The target was a bacterial DUF1788 domain-containing protein.

Target sequence: MEFSERLDKIWDRISDQDFLANRGVANEVRYYVFDYEARDELIIRDKIKALKKQNNPDSDGFQIIEFDLYEMVISILEEKGYLDKCIKFEEQKGMEYLYTAVTKMLRLTNDDNLIVNRILRDTTENAVVFLTGVGKVFPFVRSHNVLNNLHQVLDSVPVVMFYPGTWNGQSLSLFGTITDGNYYRAFPLIV

Starting binder sequence: MKKTDEELEEEIKKIIRSVFGEIDEDLYQELLDIAIKAAIKGPQLKFLKNMEKVIKRVKKKDEKLASKVSALQVLLTELFANN

Folding the sequences together gives this model.
């Protein structure tokens, strides 16, 4: 299916009563991937903006809520007063040290994961959650880690990850070139 | 194999030229400065912020040019990840 056709089907897919009610498939899987070529990033951003503008929660019965993972990381680091320290860590000790430090600062491997907690705090009962900024946040936060932790605590609403790369149902390949780990607890958003 | 600073700089120049063909000299220097700083000195945290600022500024006047800046951001992110 062509990219433009996949884009045009997003609204009908997320407004479908079976999709919103999680009918017709295993009831534990409410996670979806919309993969796209990274060169189409600005088209995706414009489409998401248009979908959010089109969405009237009172009449539609759902609310699109977007979480840009990169902006969330920057916002949390700023709120905690860590952003300047992170800049210094990268300059003095390199990216690997910074990655480890950010993992600890954001508690990415813990039950009280700050990214996951922020998503839970700001998600409403009638949400359709869009996870974005996946390309921007690499390598500081790996999207499969966020999804794996989020699965543990958010199963009441549909979650759609917009992924600049390829997902074959098991493996994520960021930008089509970077092995990004395994993730198989989801469906393609558009078949 | 890890590239030298000079090899990275030349590869960055090649990537910018391959994405844009002809490009305004001031914009070229801005993008080159952002990319070289990220590749050689860090911090990559600022690289992404600076690239997003350029994309937003350029998009107001020229959507095709903004798409090229976005494509450059991806190619540079790939370069940095593979070094």
């Amino acid at each position: 299916m062509e990219f433009s056709e996949r884009l045009d089907k997003i609204w009908d897919r997320i407004s479908d009563q079976d999709f919103l009610a999680n009918r017709g498939v295993a009831n534990e899987v409410r996670y979806y991937v919309f993969d796209y070529e990274a060169r189409d990033e600005l088209i995706i951003r414009d489409k998401i903006k248009a979908l959010k503008k089109q969405n009237n929660p009172d009449s539609d019965g759902f609310q699109i809520i977007e979480f840009d993972l990169y902006e969330m990381v920057i916002s949390i680091l700023e709120e905690k007063g860590y952003l300047d320290k992170c800049i210094k860590f990268e300059e003095q000790k390199g990216m690997e040290y910074l990655y480890t430090a950010v993992t600890k600062m954001l508690r990415l491997t813990n039950d009280d994961n700050l990214i996951v907690n922020r998503i839970l705090r700001d998600t409403t009962e009638n949400a359709v959650v869009f996870l974005t900024g996946v390309g921007k946040v690499f390598p500081f936060v790996r999207s499969h880690n966020v999804l794996n932790n989020l699965h543990q605590v958010l199963d009441s609403v549909p979650v759609v990850m917009f992924y600049p790369g390829t997902w074959n149902g098991q493996s994520l390949s960021l930008f089509g070139t970077i092995t990004d780990g395994n993730y198989y607890r989801a469906f393609p958003l558009i078949v | 194999m890890k590239k030298t600073d000079e090899e990275l700089e030349e590869e960055i120049k090649k990537i910018i030229r391959s994405v844009f063909g002809e490009i305004d000299e001031d914009l070229y220097q801005e993008l080159l400065d952002i990319a070289i700083k990220a590749a050689i000195k860090g911090p990559q945290l600022k690289f992404l912020k600076n690239m997003e600022k350029v994309i937003k500024r350029v998009k107001k006047k020229d959507e095709k040019l903004a798409s090229k800046v976005s494509a450059l951001q991806v190619l540079l992110t790939e370069l940095f990840a593979n070094n």

All structures and effects on binding described here were predicted computationally, not measured in the laboratory.

The first mutant, L45W+K59R+E78Y, was expected to be a weaker binder than the starting design. Binder Leu45, in helix 3, had nestled among target Cys86, Ile87, Leu98 and Phe140, while Glu78, in helix 4, had rested on target Phe175. Binder Lys59 had no stable contact. The mutant could not be placed reliably, so crowding by tryptophan was only a possible cause.

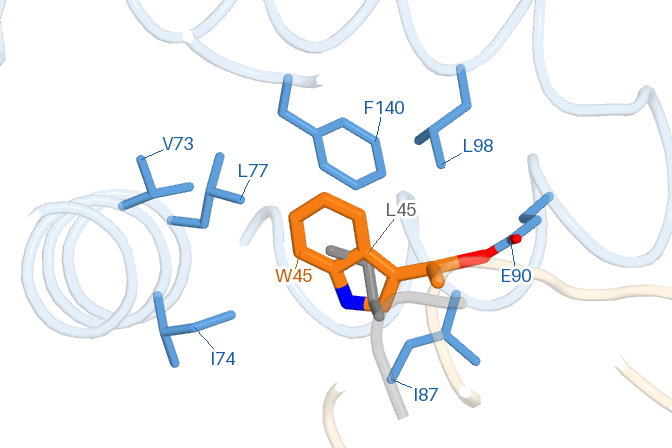
L45W is shown with target Ile87, Glu90, Leu98 and Phe140 (old side chain gray, new side chain orange, target residues blue). In every panel, a dashed line is a polar contact in that particular model; the text counts only contacts that most of the models share.

With L45Q+E52R+A81D, predicted affinity decreased sharply. Polar groups replaced binder Leu45 and Ala81, which had lain against target Phe138, whereas binder Glu52 had lacked a steady partner. No dependable complex emerged, plausibly because polar side chains are costly to bury against hydrophobic surfaces.

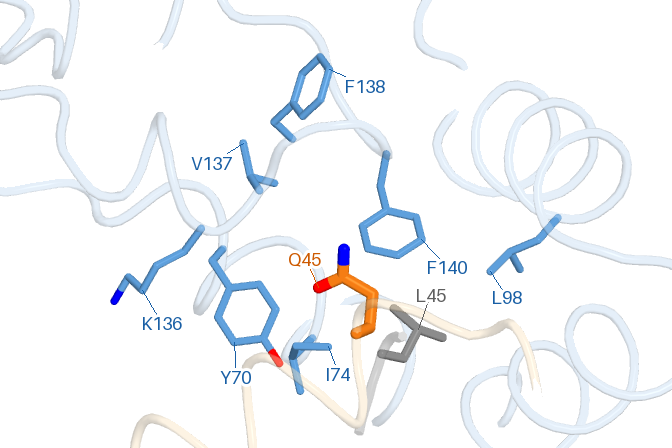
L45Q, overlaid on the earlier design's pose, is shown with target Tyr70, Leu98 and Phe140.

Predicted binding was weaker for K46R+L48V+E52Q+E78L. In the starting design, binder Lys46 touched target Ile87, and binder Leu48 sat against target Tyr70 and Phe140. The shorter valine may have fallen short of those rings, but the mutant's placement was uncertain and no substitution could be singled out.

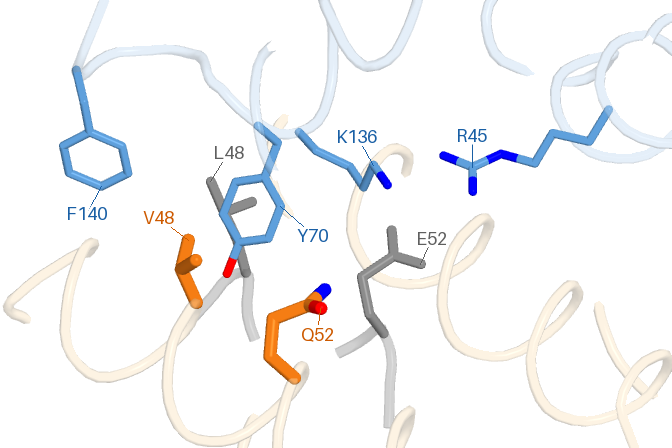
L48V and E52Q are shown with target Arg45, Tyr70, Lys136 and Phe140.

K41L+E78R was expected to be a much weaker binder. Binder Lys41, in helix 2, had made no consistent contact, which cast suspicion on the charge reversal beside target Phe175. Without a reliable binding mode, this remained an inference.

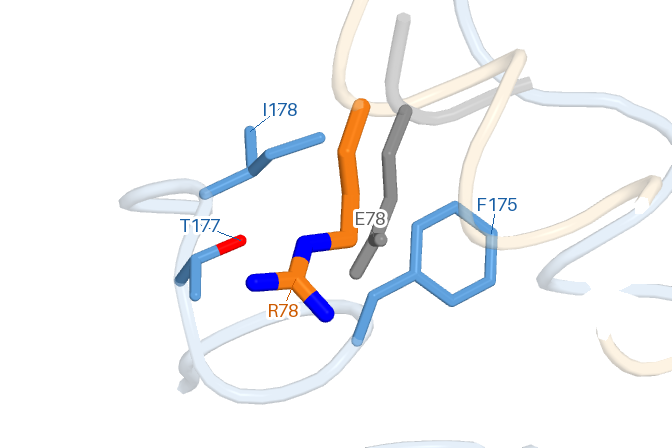
E78R is shown with target Phe175, Thr177 and Ile178.

L48F+K49E left predicted affinity essentially unchanged, and the starting design remained the current lead. Binder Phe48 retained leucine's contacts with target Tyr70 and Phe140 and added a hydrogen bond from its backbone to that tyrosine. Binder Glu49, however, lay near the similarly charged target Asp84, so a gain and a repulsion may have cancelled.

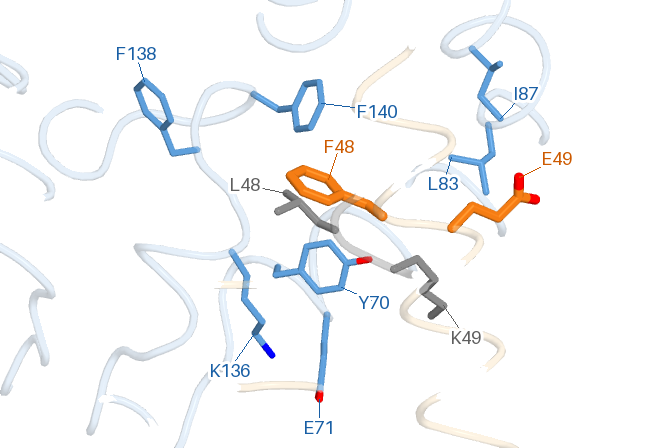
L48F and K49E are shown with target Tyr70, Leu83, Ile87 and Phe140.

For L45R+E78K, predicted binding was much weaker. The mutant had no trustworthy placement. Putting a charge in the hydrophobic pocket that had held binder Leu45 was a likely penalty, although the lysine introduced near target Phe175 may also have contributed.

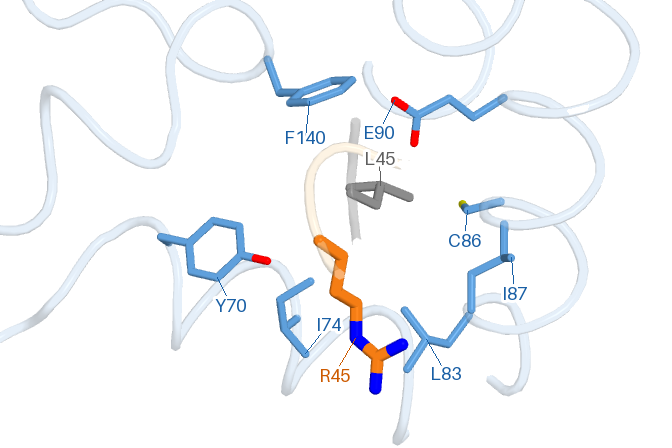
L45R is shown with target Cys86, Ile87, Glu90 and Phe140.

L45A+K49E+E78Y greatly decreased predicted affinity. Alanine was probably too small to fill the space left by binder Leu45, and binder Glu49 again risked repelling target Asp84. The modelled complex was too uncertain to confirm either explanation.

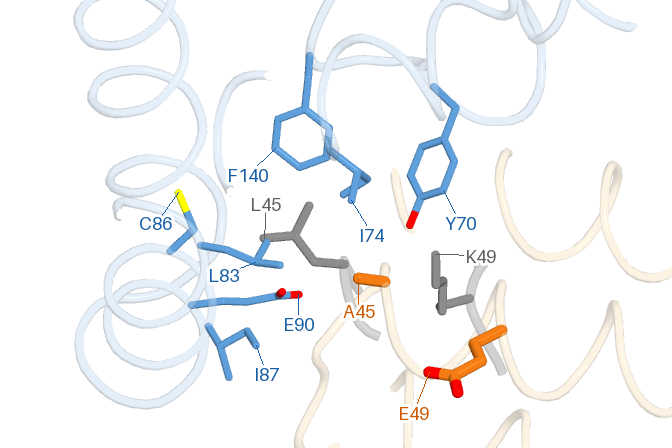
L45A and K49E are shown with target Leu83, Cys86, Ile87 and Phe140.

The K41M+A66L+T77H mutant was expected to be a weaker binder. Of the replaced binder residues, only Thr77 had steadily engaged the target, at Phe175. The larger histidine may have fitted poorly there, though no reliable arrangement was obtained.

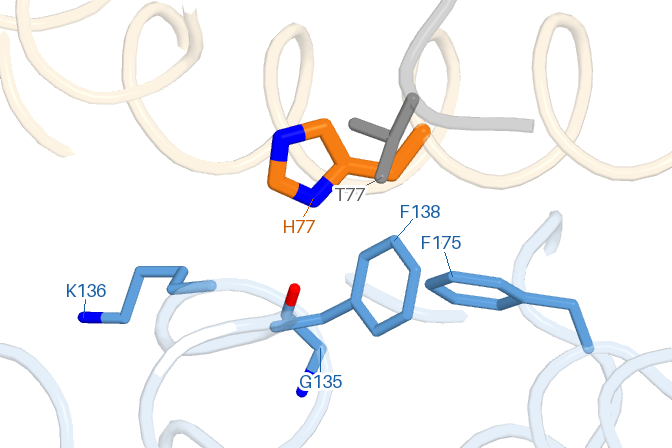
T77H is shown with target Gly135, Lys136, Phe138 and Phe175.

With Q44I+L75E, predicted affinity increased, and this mutant became the current lead. Binder Ile44 kept the hydrogen bond from its backbone to target Glu90 and exchanged glutamine's contact with target Met95 for packing against Glu90, Pro139 and Phe140. Neighbouring binder Leu45 lost its contacts with target Cys86 and Leu98 and its backbone bond to Glu90. Since binder position 75 had no steady partner before or after, the new nonpolar packing was the likelier source of the gain, although it was not tested alone.

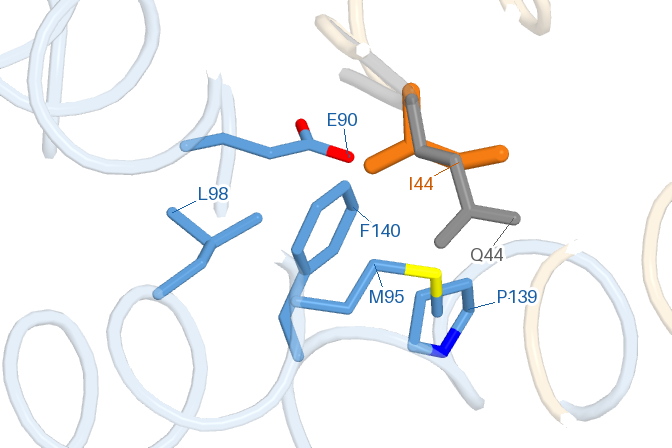
Q44I is shown with target Glu90, Met95, Pro139 and Phe140.

I44R+E52Q+E78W weakened predicted binding relative to the current lead. Binder Arg44 kept the backbone bond but no longer packed against target Glu90 or Pro139. Binder Gln52 touched target Ile74 instead of forming glutamate's salt bridge with Arg45, and binder Trp78 lacked the former hydrogen bond to target Thr177. The binder also shifted, regaining some contacts at Leu45 but losing others with target Leu42, so the cause could not be localized.

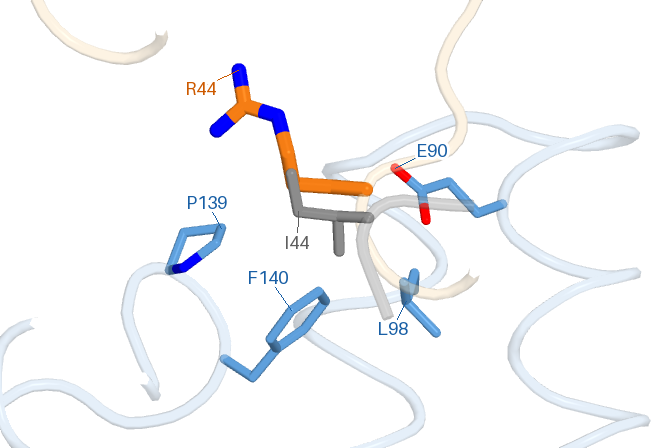
I44R is shown with target Glu90, Leu98, Pro139 and Phe140.

For L48W+F80I, predicted affinity decreased steeply. Binder Phe80 had only grazed target Met95, whereas Leu48 had been seated against target Tyr70 and Phe140. Tryptophan may have been too large for that site, but the mutant could not be positioned with confidence.

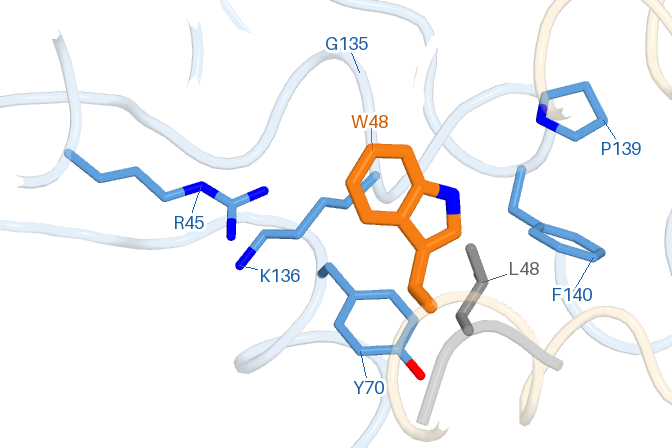
L48W is shown with target Tyr70, Lys136, Pro139 and Phe140.

P43K+L45I+E52Y was expected to be a much stronger binder and became the current lead. The binder shifted, and Ile45 occupied the pocket of target Cys86, Ile87, Leu98 and Phe140, restoring the backbone bond to Glu90. Binder Tyr52 gave up the salt bridge to target Arg45 and lay across Tyr70, Glu71 and Ile74, while binder Lys43 kept proline's contact with target Glu91. The backbones of binder residues 48 and 52 now hydrogen-bonded to target Tyr70, and binder Lys49 paired with target Asp84. Better seating of helix 3 as a whole probably explained the gain.

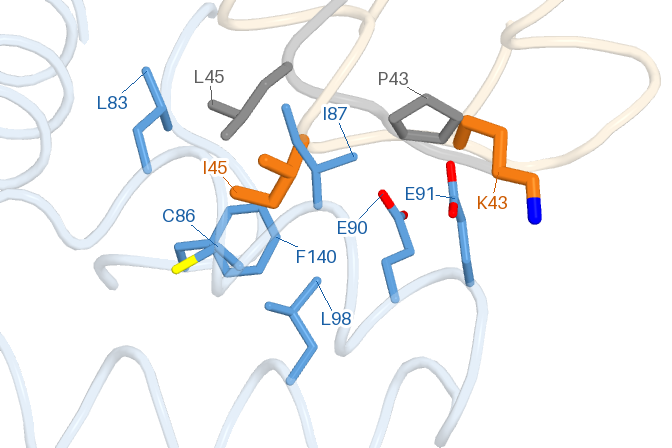
L45I and P43K are shown with target Cys86, Ile87, Glu90, Glu91, Leu98 and Phe140.

With I55Y+Q73Y, predicted binding was much weaker. Binder Tyr73 stayed against target Tyr70 and Lys136 and added a hydrogen bond to the latter's backbone, while binder position 55 remained marginal. Elsewhere, binder Leu48, Glu63 and Ser70 lost their packing with target Phe140, Lys49 and Arg45, respectively, suggesting that the added bulk disturbed the wider fit.

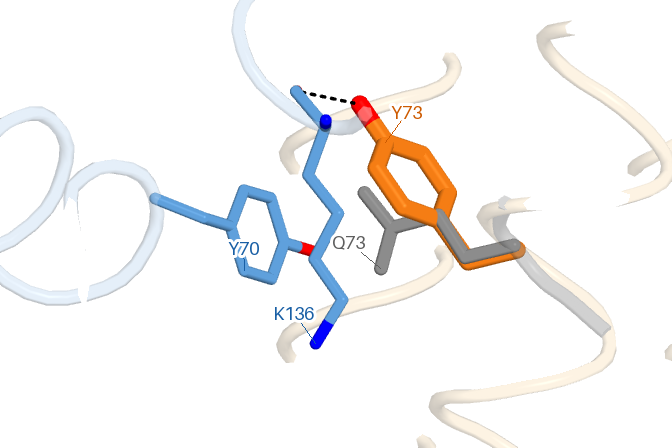
Q73Y is shown with target Tyr70 and Lys136.

Q73M+V74Y decreased predicted affinity. Binder Met73 kept glutamine's partners. Valine at binder position 74 had fitted among target Ala38, Glu41, Gly135 and Lys136, and tyrosine left Ala38 while extending to Val134, Pro164 and Phe175. Binder Ser70, Glu75 and Thr77 lost contacts, so the ring may have propped helix 4 away from the surface.

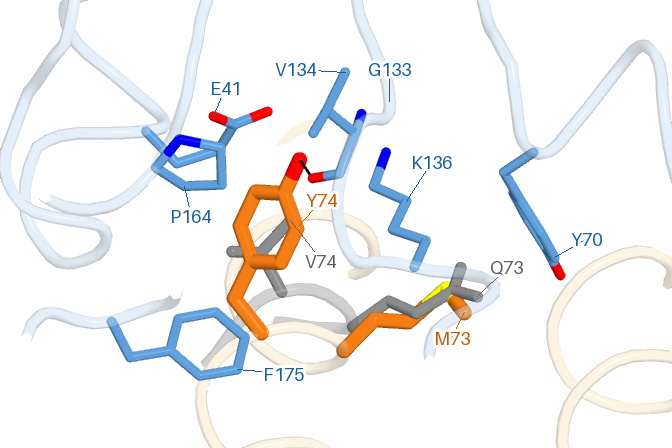
V74Y and Q73M are shown with target Glu41, Tyr70, Val134, Lys136, Pro164 and Phe175.

G42K+K46M+V74H+E78K was expected to be a far weaker binder. Binder Lys42 remained peripheral, and Met46 settled against target Ile87. Binder His74 hydrogen-bonded to target Glu41, but neither it nor Lys78 retained the contact with target Ala38. Binder Lys49, Ala71 and Glu75 also lost packing against target Ile87, Leu42 and Arg39, respectively. Bulk at binder position 74 and positive charge at 78 were both plausible causes.

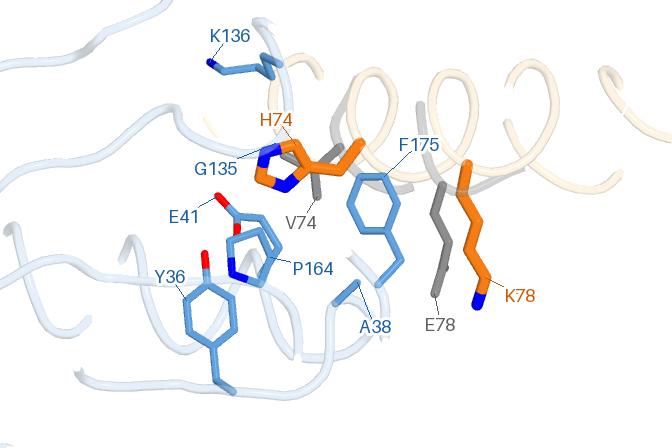
V74H and E78K are shown with target Ala38, Glu41, Lys136 and Phe175.

For I44R+L48M+S67D+Q73N, predicted binding was stronger, making this mutant the current lead. Binder Arg44 lay along target Met95 and Pro139 and hydrogen-bonded to the backbones of Lys136 and Phe138. These bonds had been absent from the earlier Arg44 mutant, suggesting that the value of arginine depended on its surroundings. The flexible binder Met48 added target Ile74 and Val137 to leucine's contacts. Binder Asp67, replacing a scarcely engaged serine, formed a salt bridge with target Lys49 despite the nearby target Asp46, and binder Asn73 hydrogen-bonded to target Tyr70. The individual contributions were not separated.

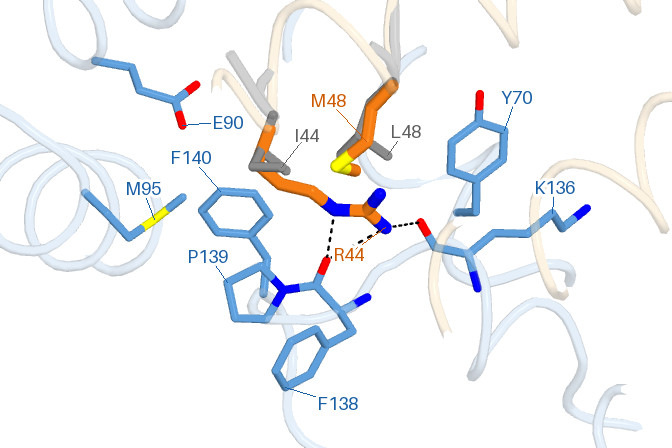
I44R and L48M are shown with target Tyr70, Met95, Lys136, Phe138, Pro139 and Phe140.

A71S+E78A made no appreciable difference to predicted affinity and was not carried forward. Binder Ser71 kept alanine's contacts with target Glu41 and Leu42 and added a hydrogen bond to the Leu42 backbone. Binder Ala78 still touched target Phe175 but no longer Ala38. The changes were presumably either minor or offsetting.

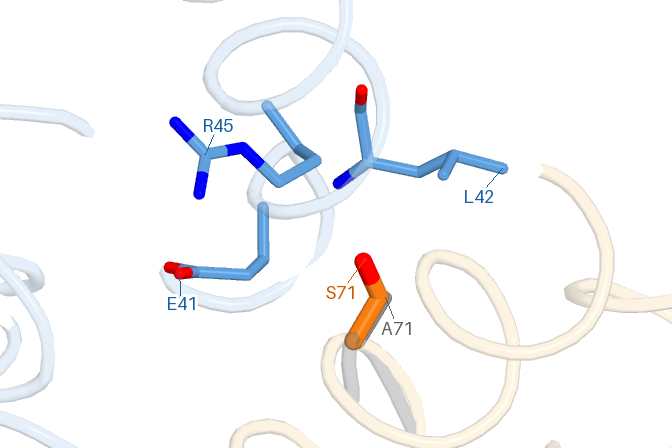
A71S is shown with target Glu41, Leu42 and Arg45.

The best design overall carried P43K+Q44R+L45I+L48M+E52Y+S67D+Q73N+L75E. Its interface was modelled with confidence, and it was expected to be a much stronger binder than the starting design.

Final binder sequence: MKKTDEELEEEIKKIIRSVFGEIDEDLYQELLDIAIKAAIKGKRIKFMKNMYKVIKRVKKKDEKLADKVSALNVELTELFANN

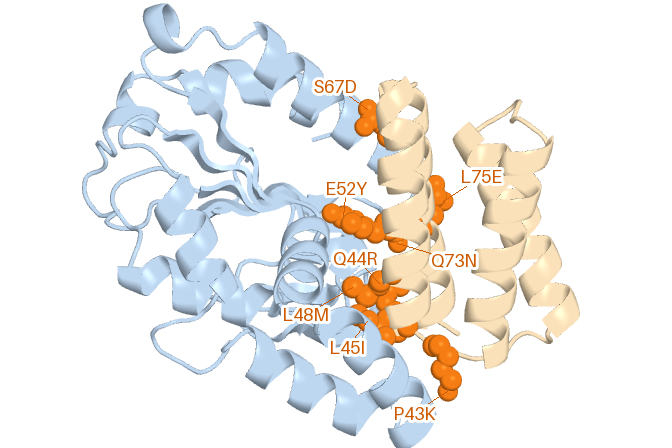
The final complex is shown with the target in pale blue, the binder in pale orange and the side chains that differ from the start as orange spheres.

Taken together, the predictions favored a binder that gripped the target with helices 3 and 4, although combined substitutions made each positional preference an inference. Helix 3 was best served by a branched aliphatic residue at position 45 for the pocket around target Ile87 and Leu98, a medium-sized hydrophobe such as methionine at 48 against target Tyr70 and Phe140, and tyrosine at 52 over target Tyr70 and Ile74. Polar contacts framed this core: the binder backbone at 44 and 45 bonded to target Glu90, binder Arg44 reached the target backbone, and binder Lys49 paired with target Asp84. On helix 4, the predictions favored aspartate at 67 facing target Lys49, asparagine at 73 beside target Tyr70, a compact valine at 74, and small residues at 77 and 81 against target Phe138 and Phe175.

The predictions disfavored mutants with tiny, polar or very large residues at binder position 45, valine or tryptophan at 48, aromatic rings at 73 or 74, and positively charged or large hydrophobic residues at 78. Extra local contacts from a bigger side chain brought no predicted benefit when packing was lost elsewhere along the helices.